User: An arginine on one helix of this LysR-family transcriptional regulator from Gammaproteobacteria meets both acidic and aromatic side chains of an 88-residue minibinder. How does the binder sit around it?

Target: MENYSRANTGIDLNLIPVFIEIVRCGSMAKASVRLEMSRPAVSLALKRFNQLFDEPLFIRKGLYLEPTKKALELTHSLEQLMADIHHNIGAVNAEAEMV

Starting binder: PVHLSDHELDELFDEIIDLLENEYGISGEDIAEAFEGNGVNPTANIAVYRRLIKEKGDIKDEVYEKLVIFNSAYFGISADEVRAILAQ

This is the structural model for those sequences.
Amino acid sequence: MENYSRANTGIDLNLIPVFIEIVRCGSMAKASVRLEMSRPAVSLALKRFNQLFDEPLFIRKGLYLEPTKKALELTHSLEQLMADIHHNIGAVNAEAEMV
Amino acid sequence: PVHLSDHELDELFDEIIDLLENEYGISGEDIAEAFEGNGVNPTANIAVYRRLIKEKGDIKDEVYEKLVIFNSAYFGISADEVRAILAQ
Repeated sequence: MENYSRANTGIDLNLIPVFIEIVRCGSMAKASVRLEMSRPAVSLALKRFNQLFDEPLFIRKGLYLEPTKKALELTHSLEQLMADIHHNIGAVNAEAEMV
Repeated sequence: PVHLSDHELDELFDEIIDLLENEYGISGEDIAEAFEGNGVNPTANIAVYRRLIKEKGDIKDEVYEKLVIFNSAYFGISADEVRAILAQ
């Protein structure tokens, strides 16, 4: 069976937590520390995530890289989706423990 | 240790990545793969840069100095400590 999270559509769902943390922190350097990931790994993860979209998710304002309005809306939606995934996994595990 | 803001660190890192790609042909994917499993440990992190570059040739002065400054500020260790790790 194909790995759903790595289907041929090229969507790597592991990129989502990285994107969310970058938006929350406002900096990839700070996000990398919080995620306990190397700085290069965070940068590549964001680059790969941006490649899923036809428009940029961040714009440069002087020295700062700021999320676009679409990036902020996407973050909100993705946070909800992640919460739903965790809830559903937790529900399965709770049912299995009812032996 | 060198002090840089989060935004200065982000800009300096972009400069380093551009140099690695343009001067050594080290792709962003090669860099990310080399760093898998190397979280926040300074010695291990800095050693990955050293290995990637030395596989391609000598460390050019501009790349060397940017790596020293970046890693000193990012990890909060002295520039001399970064230089010592790069020299291993």

Expert: That arginine is target R39. It forms a salt bridge with binder D10 and touches binder F13, F70 and Y74, while the binder's helix 2 lies across target P40 and L44. All structures and effects here are computed, not measured, with each effect resting on how a predicted interface is rated.

User: What does G to E at position 28, in the binder's helix 2, do?

Expert: It is predicted to boost binding, and this variant becomes the reference, the design that further mutations build on and are compared with. Glycine only grazes target L44, whereas glutamate reaches target S43 with a hydrogen bond, which probably explains the gain.

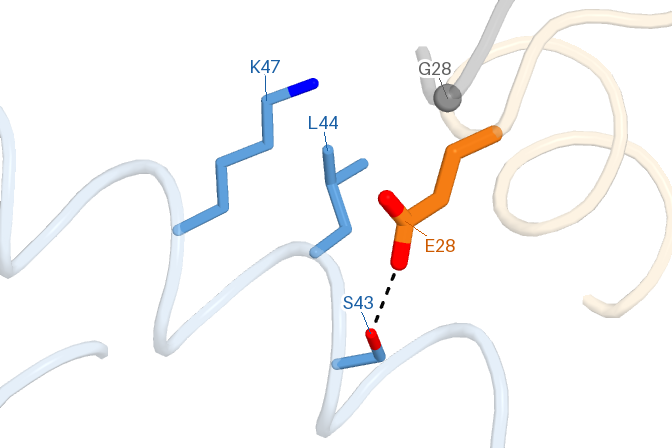
G to E at position 28, with the old side chain gray, the new one orange, and target S43, L44 and K47 blue. Here and below, any dashes link polar atoms that lie close in one sampled model; the text follows the consensus of the predictions, so the two can differ.

User: What about D to E at position 10, in helix 1, with E to G at position 28?

Expert: Together they are predicted to diminish binding sharply. In the reference, D10 hydrogen-bonds to target S27 and the backbone of M28 and A29, besides pairing with R39. Glycine at 28 also gives up the side chain that reaches target S43. The variant cannot be placed reliably, so its contacts are unknown.

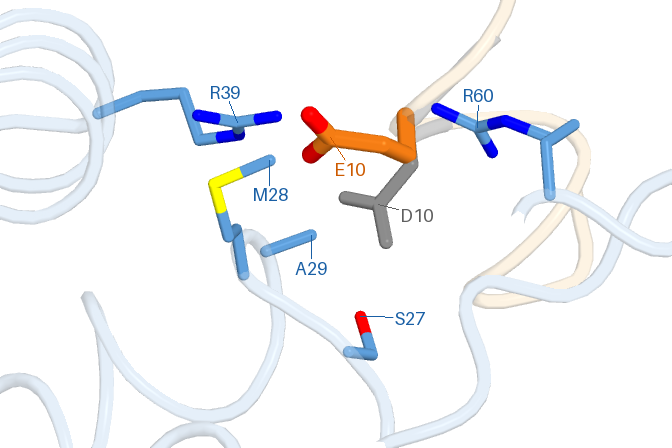
D to E at position 10, laid onto the earlier design's pose, with target S27, M28, A29 and R39.

User: And D to E at position 10 alone?

Expert: This is predicted to diminish binding, though less than the pair. Glutamate keeps the backbone bonds and the salt bridge but loses the bond to target S27, while binder D6 gains a salt bridge with target K30. The extra methylene seems to fit this compact site less well.

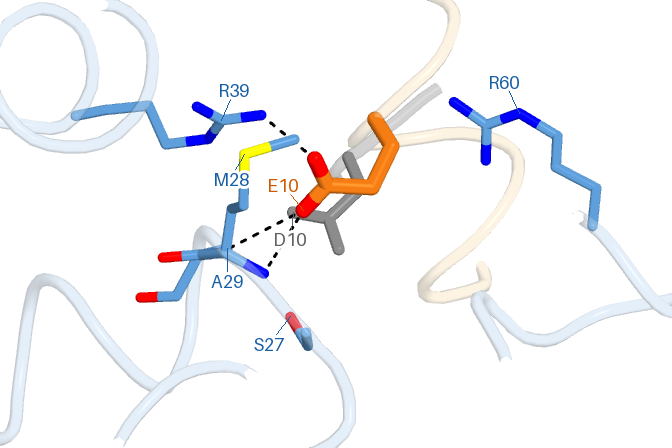
D to E at position 10, with target S27, M28, A29 and R39.

User: How does E to M at position 11 fare?

Expert: Predicted binding stays about level, so the reference stands. This helix 1 glutamate only brushes target L63. Methionine rests against that leucine, but the hydrophobic contact apparently adds little.

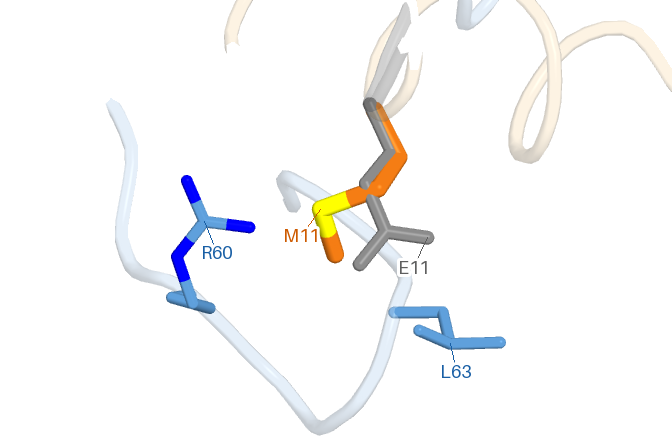
E to M at position 11, with target R60 and L63.

User: What happens with E to W at position 29?

Expert: The mutation is predicted to diminish binding. E29, in helix 2, lies against target L44 and pairs with target R48. Tryptophan touches both but cannot form the salt bridge, and binder A32 loses contact with target P40. Lost charge, added bulk or both may be responsible.

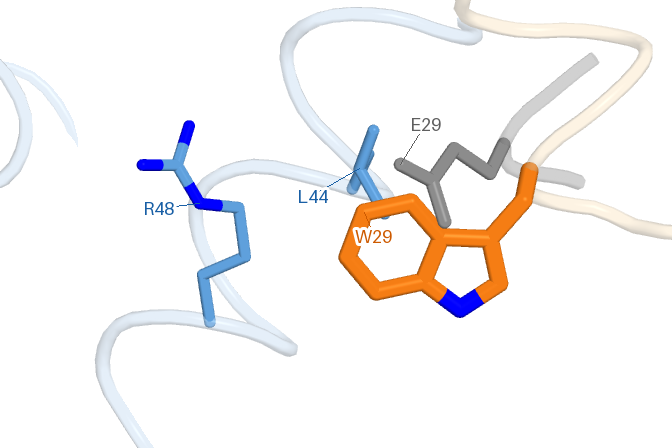
E to W at position 29, with target L44 and R48.

User: And G to Y at position 39 with F to Q at position 70?

Expert: Diminished binding is the prediction. In a binder loop, tyrosine settles against target E36 and M37, which glycine hardly reaches. In helix 4, glutamine loses the phenylalanine's contact with target R39. Binder D10 and D14 gain polar links to that arginine, but binder F13 loses target P40 and S43. Neither mutation can be singled out as the cause.

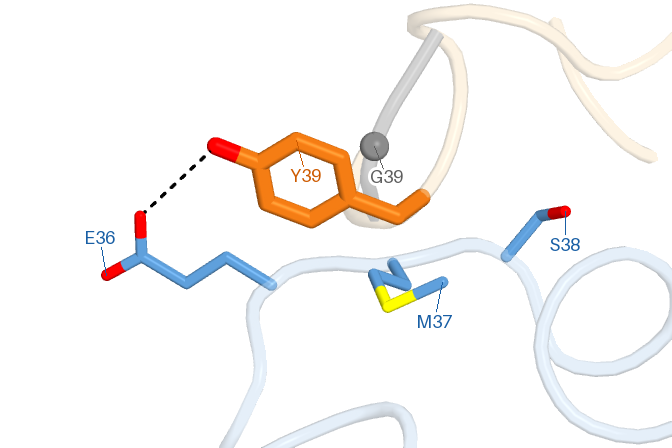
G to Y at position 39, with target E36, M37 and S38.

User: What about E to T at position 28?

Expert: Threonine is predicted to diminish binding. It leans on target L44 instead of bonding to S43, probably because it is too short. Binder D6, F13 and A32 also lose contact with target S27, S43 and P40, respectively.

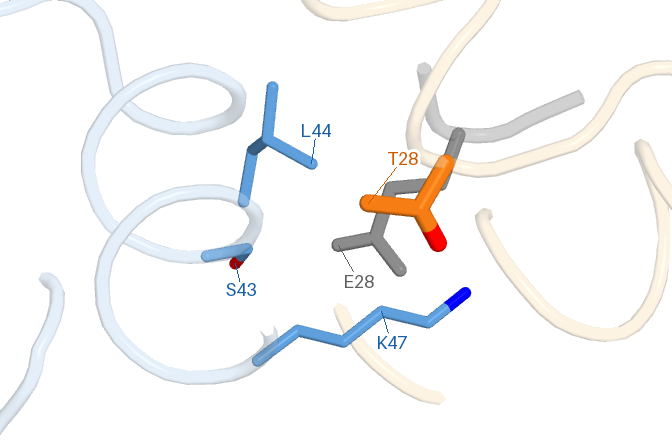
E to T at position 28, with target S43, L44 and K47.

User: What does Y to N at position 74 do?

Expert: It is predicted to diminish binding greatly. This helix 4 tyrosine nestles against target A29, V33 and R39 and hydrogen-bonds to S32. Small, polar asparagine makes no lasting contact, likely leaving that patch uncovered, and binder D10 loses its bond to target S27.

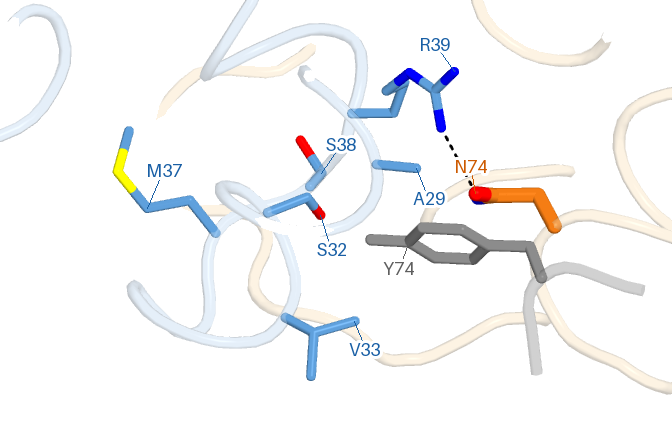
Y to N at position 74, with target A29, S32, V33 and R39.

User: And D to L at position 6?

Expert: Little change in binding is predicted, and D6 stays. Either side chain lies against target S27 and K30 from helix 1, suggesting that the charge is dispensable here.

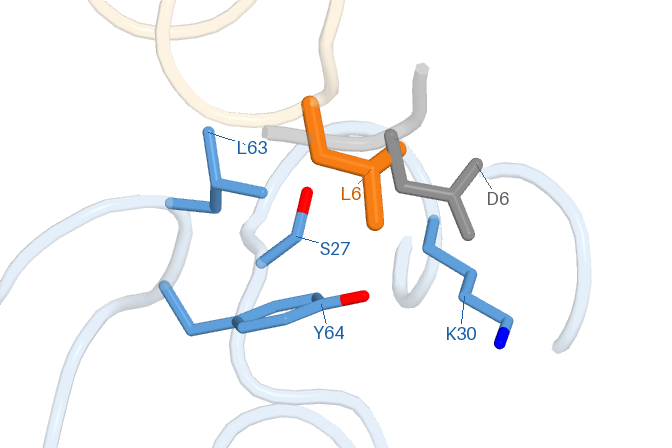
D to L at position 6, with target S27 and K30.

User: How does Y to F at position 74 compare?

Expert: Binding is predicted to hold steady, and the reference keeps tyrosine. Phenylalanine touches target A29, S32, V33 and R39 without the hydrogen bond. Set beside asparagine, this suggests that the ring matters much more than the hydroxyl.

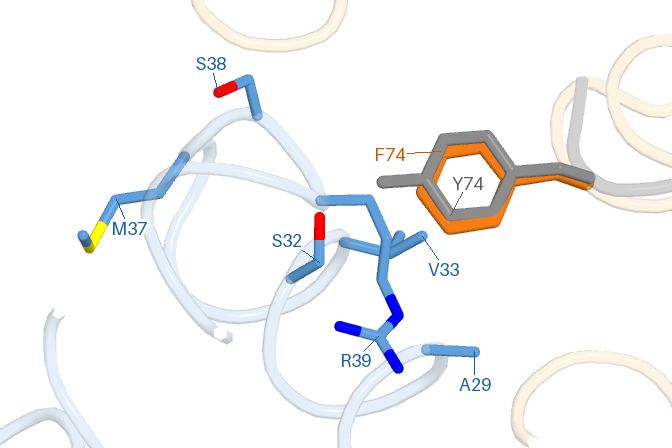
Y to F at position 74, with target A29, S32, V33 and R39.

User: What about E to A at position 11 with F to Y at position 13, both in helix 1?

Expert: This pair is predicted to boost binding, and both mutations join E28 in the new reference. Alanine, like glutamate, just skims target L63. Tyrosine keeps the ring against target R39 and P40 but no longer touches S43, and binder F70 comes away from R39. These contacts do not explain the gain, and neither mutation can take the credit alone.

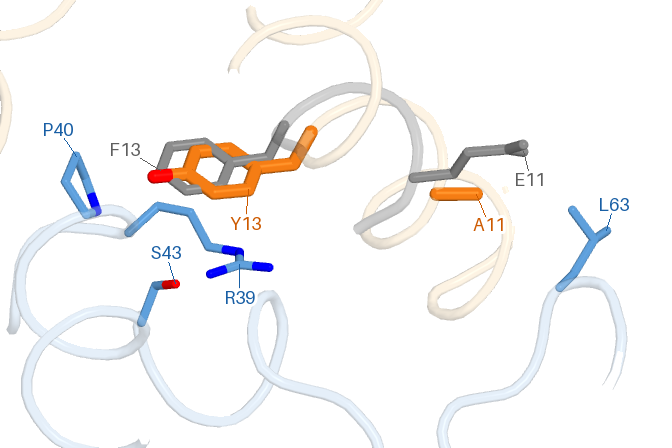
E to A at position 11 and F to Y at position 13, with target R39, P40, S43 and L63.

User: And E to R at position 28 with Y to D at position 74?

Expert: They are predicted to diminish binding severely. In the current reference, E28 pairs with target K47 as well as bonding to S43. Arginine keeps the S43 bond but brings a positive charge near that lysine. Aspartate at 74 forms a salt bridge with target R39 but gives up the ring's packing. Charge repulsion and lost packing may both contribute.

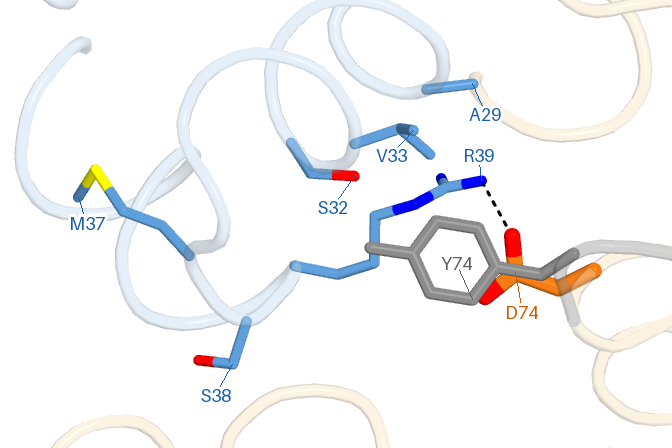
Y to D at position 74, with target A29, S32, V33 and R39.

User: What does I to V at position 31 do?

Expert: It leaves predicted binding much the same, so isoleucine remains. Both side chains touch target P40 from helix 2, and the extra carbon appears unimportant.

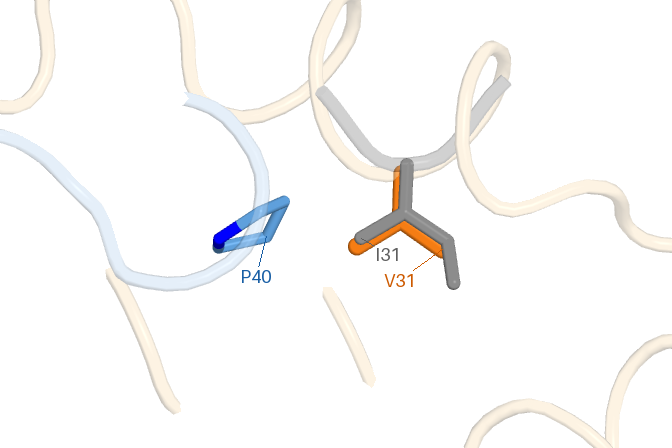
I to V at position 31, with target P40.

User: How about D to P at position 10 with E to D at position 28?

Expert: The combination is predicted to diminish binding by a wide margin. No dependable arrangement of the complex emerges, so any reason is conjecture. Proline removes the carboxylate that links target S27, M28, A29 and R39, and may distort helix 1. Aspartate at 28 may fall short of target S43 and K47.

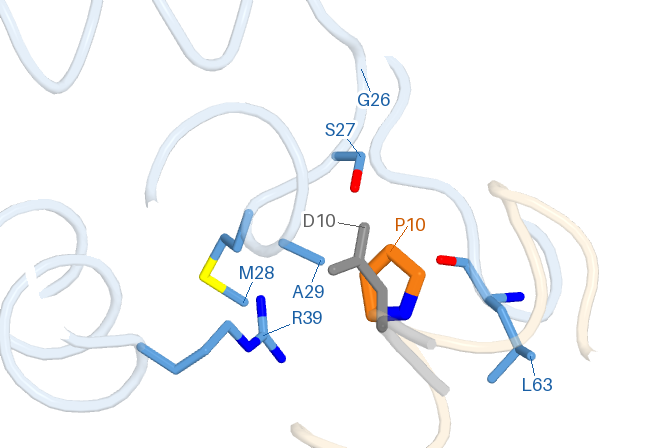
D to P at position 10, with target S27, M28, A29 and R39.

User: And D to F at position 10?

Expert: This mutation alone is predicted to diminish binding greatly. The binder's placement is again uncertain. A bulky nonpolar ring cannot replace aspartate's hydrogen bonds or its salt bridge with target R39, which plausibly accounts for the loss.

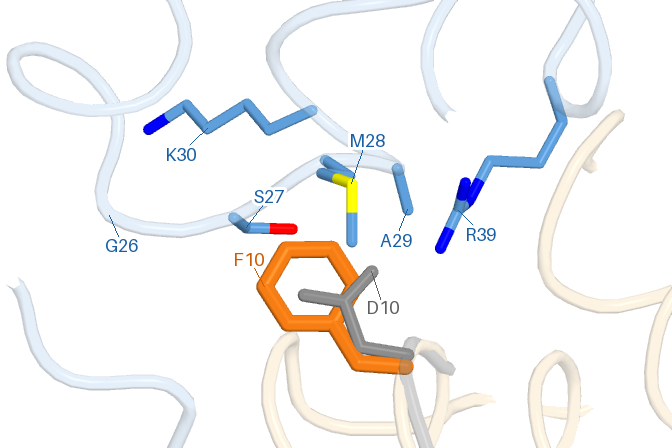
D to F at position 10, laid onto the earlier design's pose, with target S27, M28, A29 and R39.

User: What happens with F to M at position 35?

Expert: Methionine is predicted to boost binding and is carried into the reference. Both residues lie against target S38 and P40 from helix 2, so the contacts alone give no explanation. A flexible chain may follow that surface better than a rigid ring.

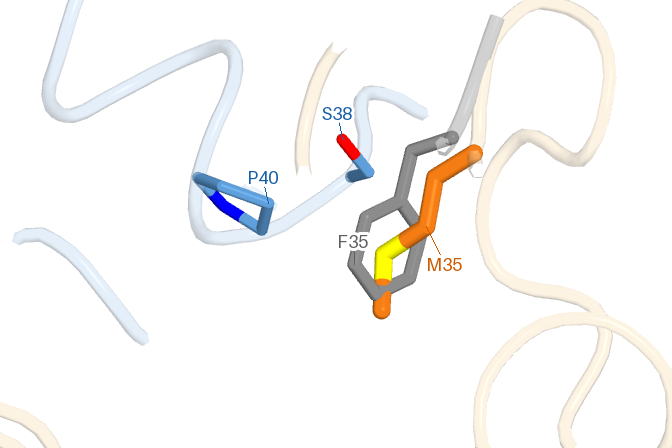
F to M at position 35, with target S38 and P40.

User: What about D to T at position 14?

Expert: Predicted binding is essentially unchanged, and the reference keeps D14. Threonine, in helix 1, loses the salt bridge with target R60 and only grazes R60 and L63. Meanwhile binder D6 pairs with target K30 and binder A11 meets L63, which may compensate.

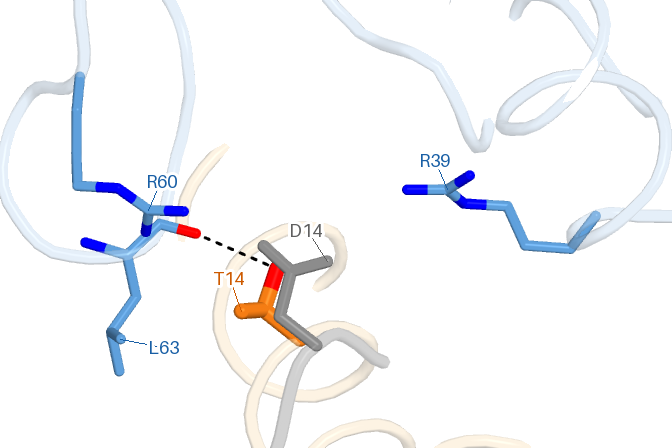
D to T at position 14, with target R39, R60 and L63.

User: Which variant ranks highest overall?

Expert: The one combining E to A at position 11, F to Y at position 13, G to E at position 28 and F to M at position 35. Together, these are predicted to boost binding greatly over the start, and the interface is modelled with confidence.

Final binder: PVHLSDHELDALYDEIIDLLENEYGISEEDIAEAMEGNGVNPTANIAVYRRLIKEKGDIKDEVYEKLVIFNSAYFGISADEVRAILAQ

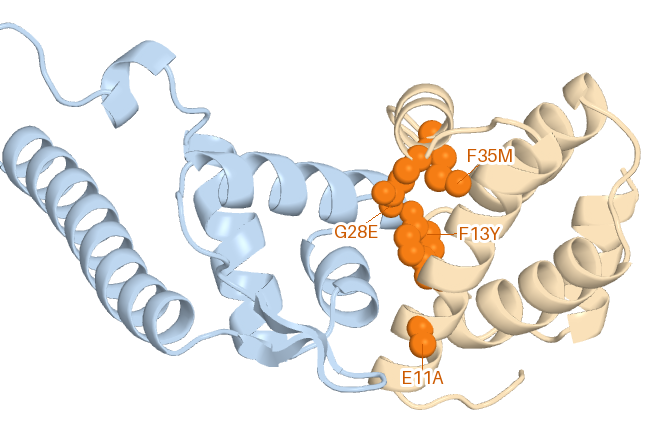
The final complex, with the target pale blue, the binder pale orange and side chains that differ from the start as orange spheres.

User: So what does this target want from a binder?

Expert: The predictions favor aspartate at binder position 10, bonding to target S27 and the backbone of M28 and A29 while pairing with R39. They also favor an aromatic ring at 74, tyrosine or phenylalanine, over target A29, V33 and R39.

Along helix 2, they prefer glutamate at 28 for target S43 and K47, glutamate over tryptophan at 29, and methionine at 35 against target S38 and P40. Tyrosine at 13, on target R39 and P40, has support only together with alanine at 11. Binder positions 6, 11, 14 and 31 tolerate the substitutions tried.

The predictions argue against lengthening or removing the acid at 10, putting a small polar residue at 74, using glycine or threonine at 28 and, less certainly, placing a positive charge beside target K47.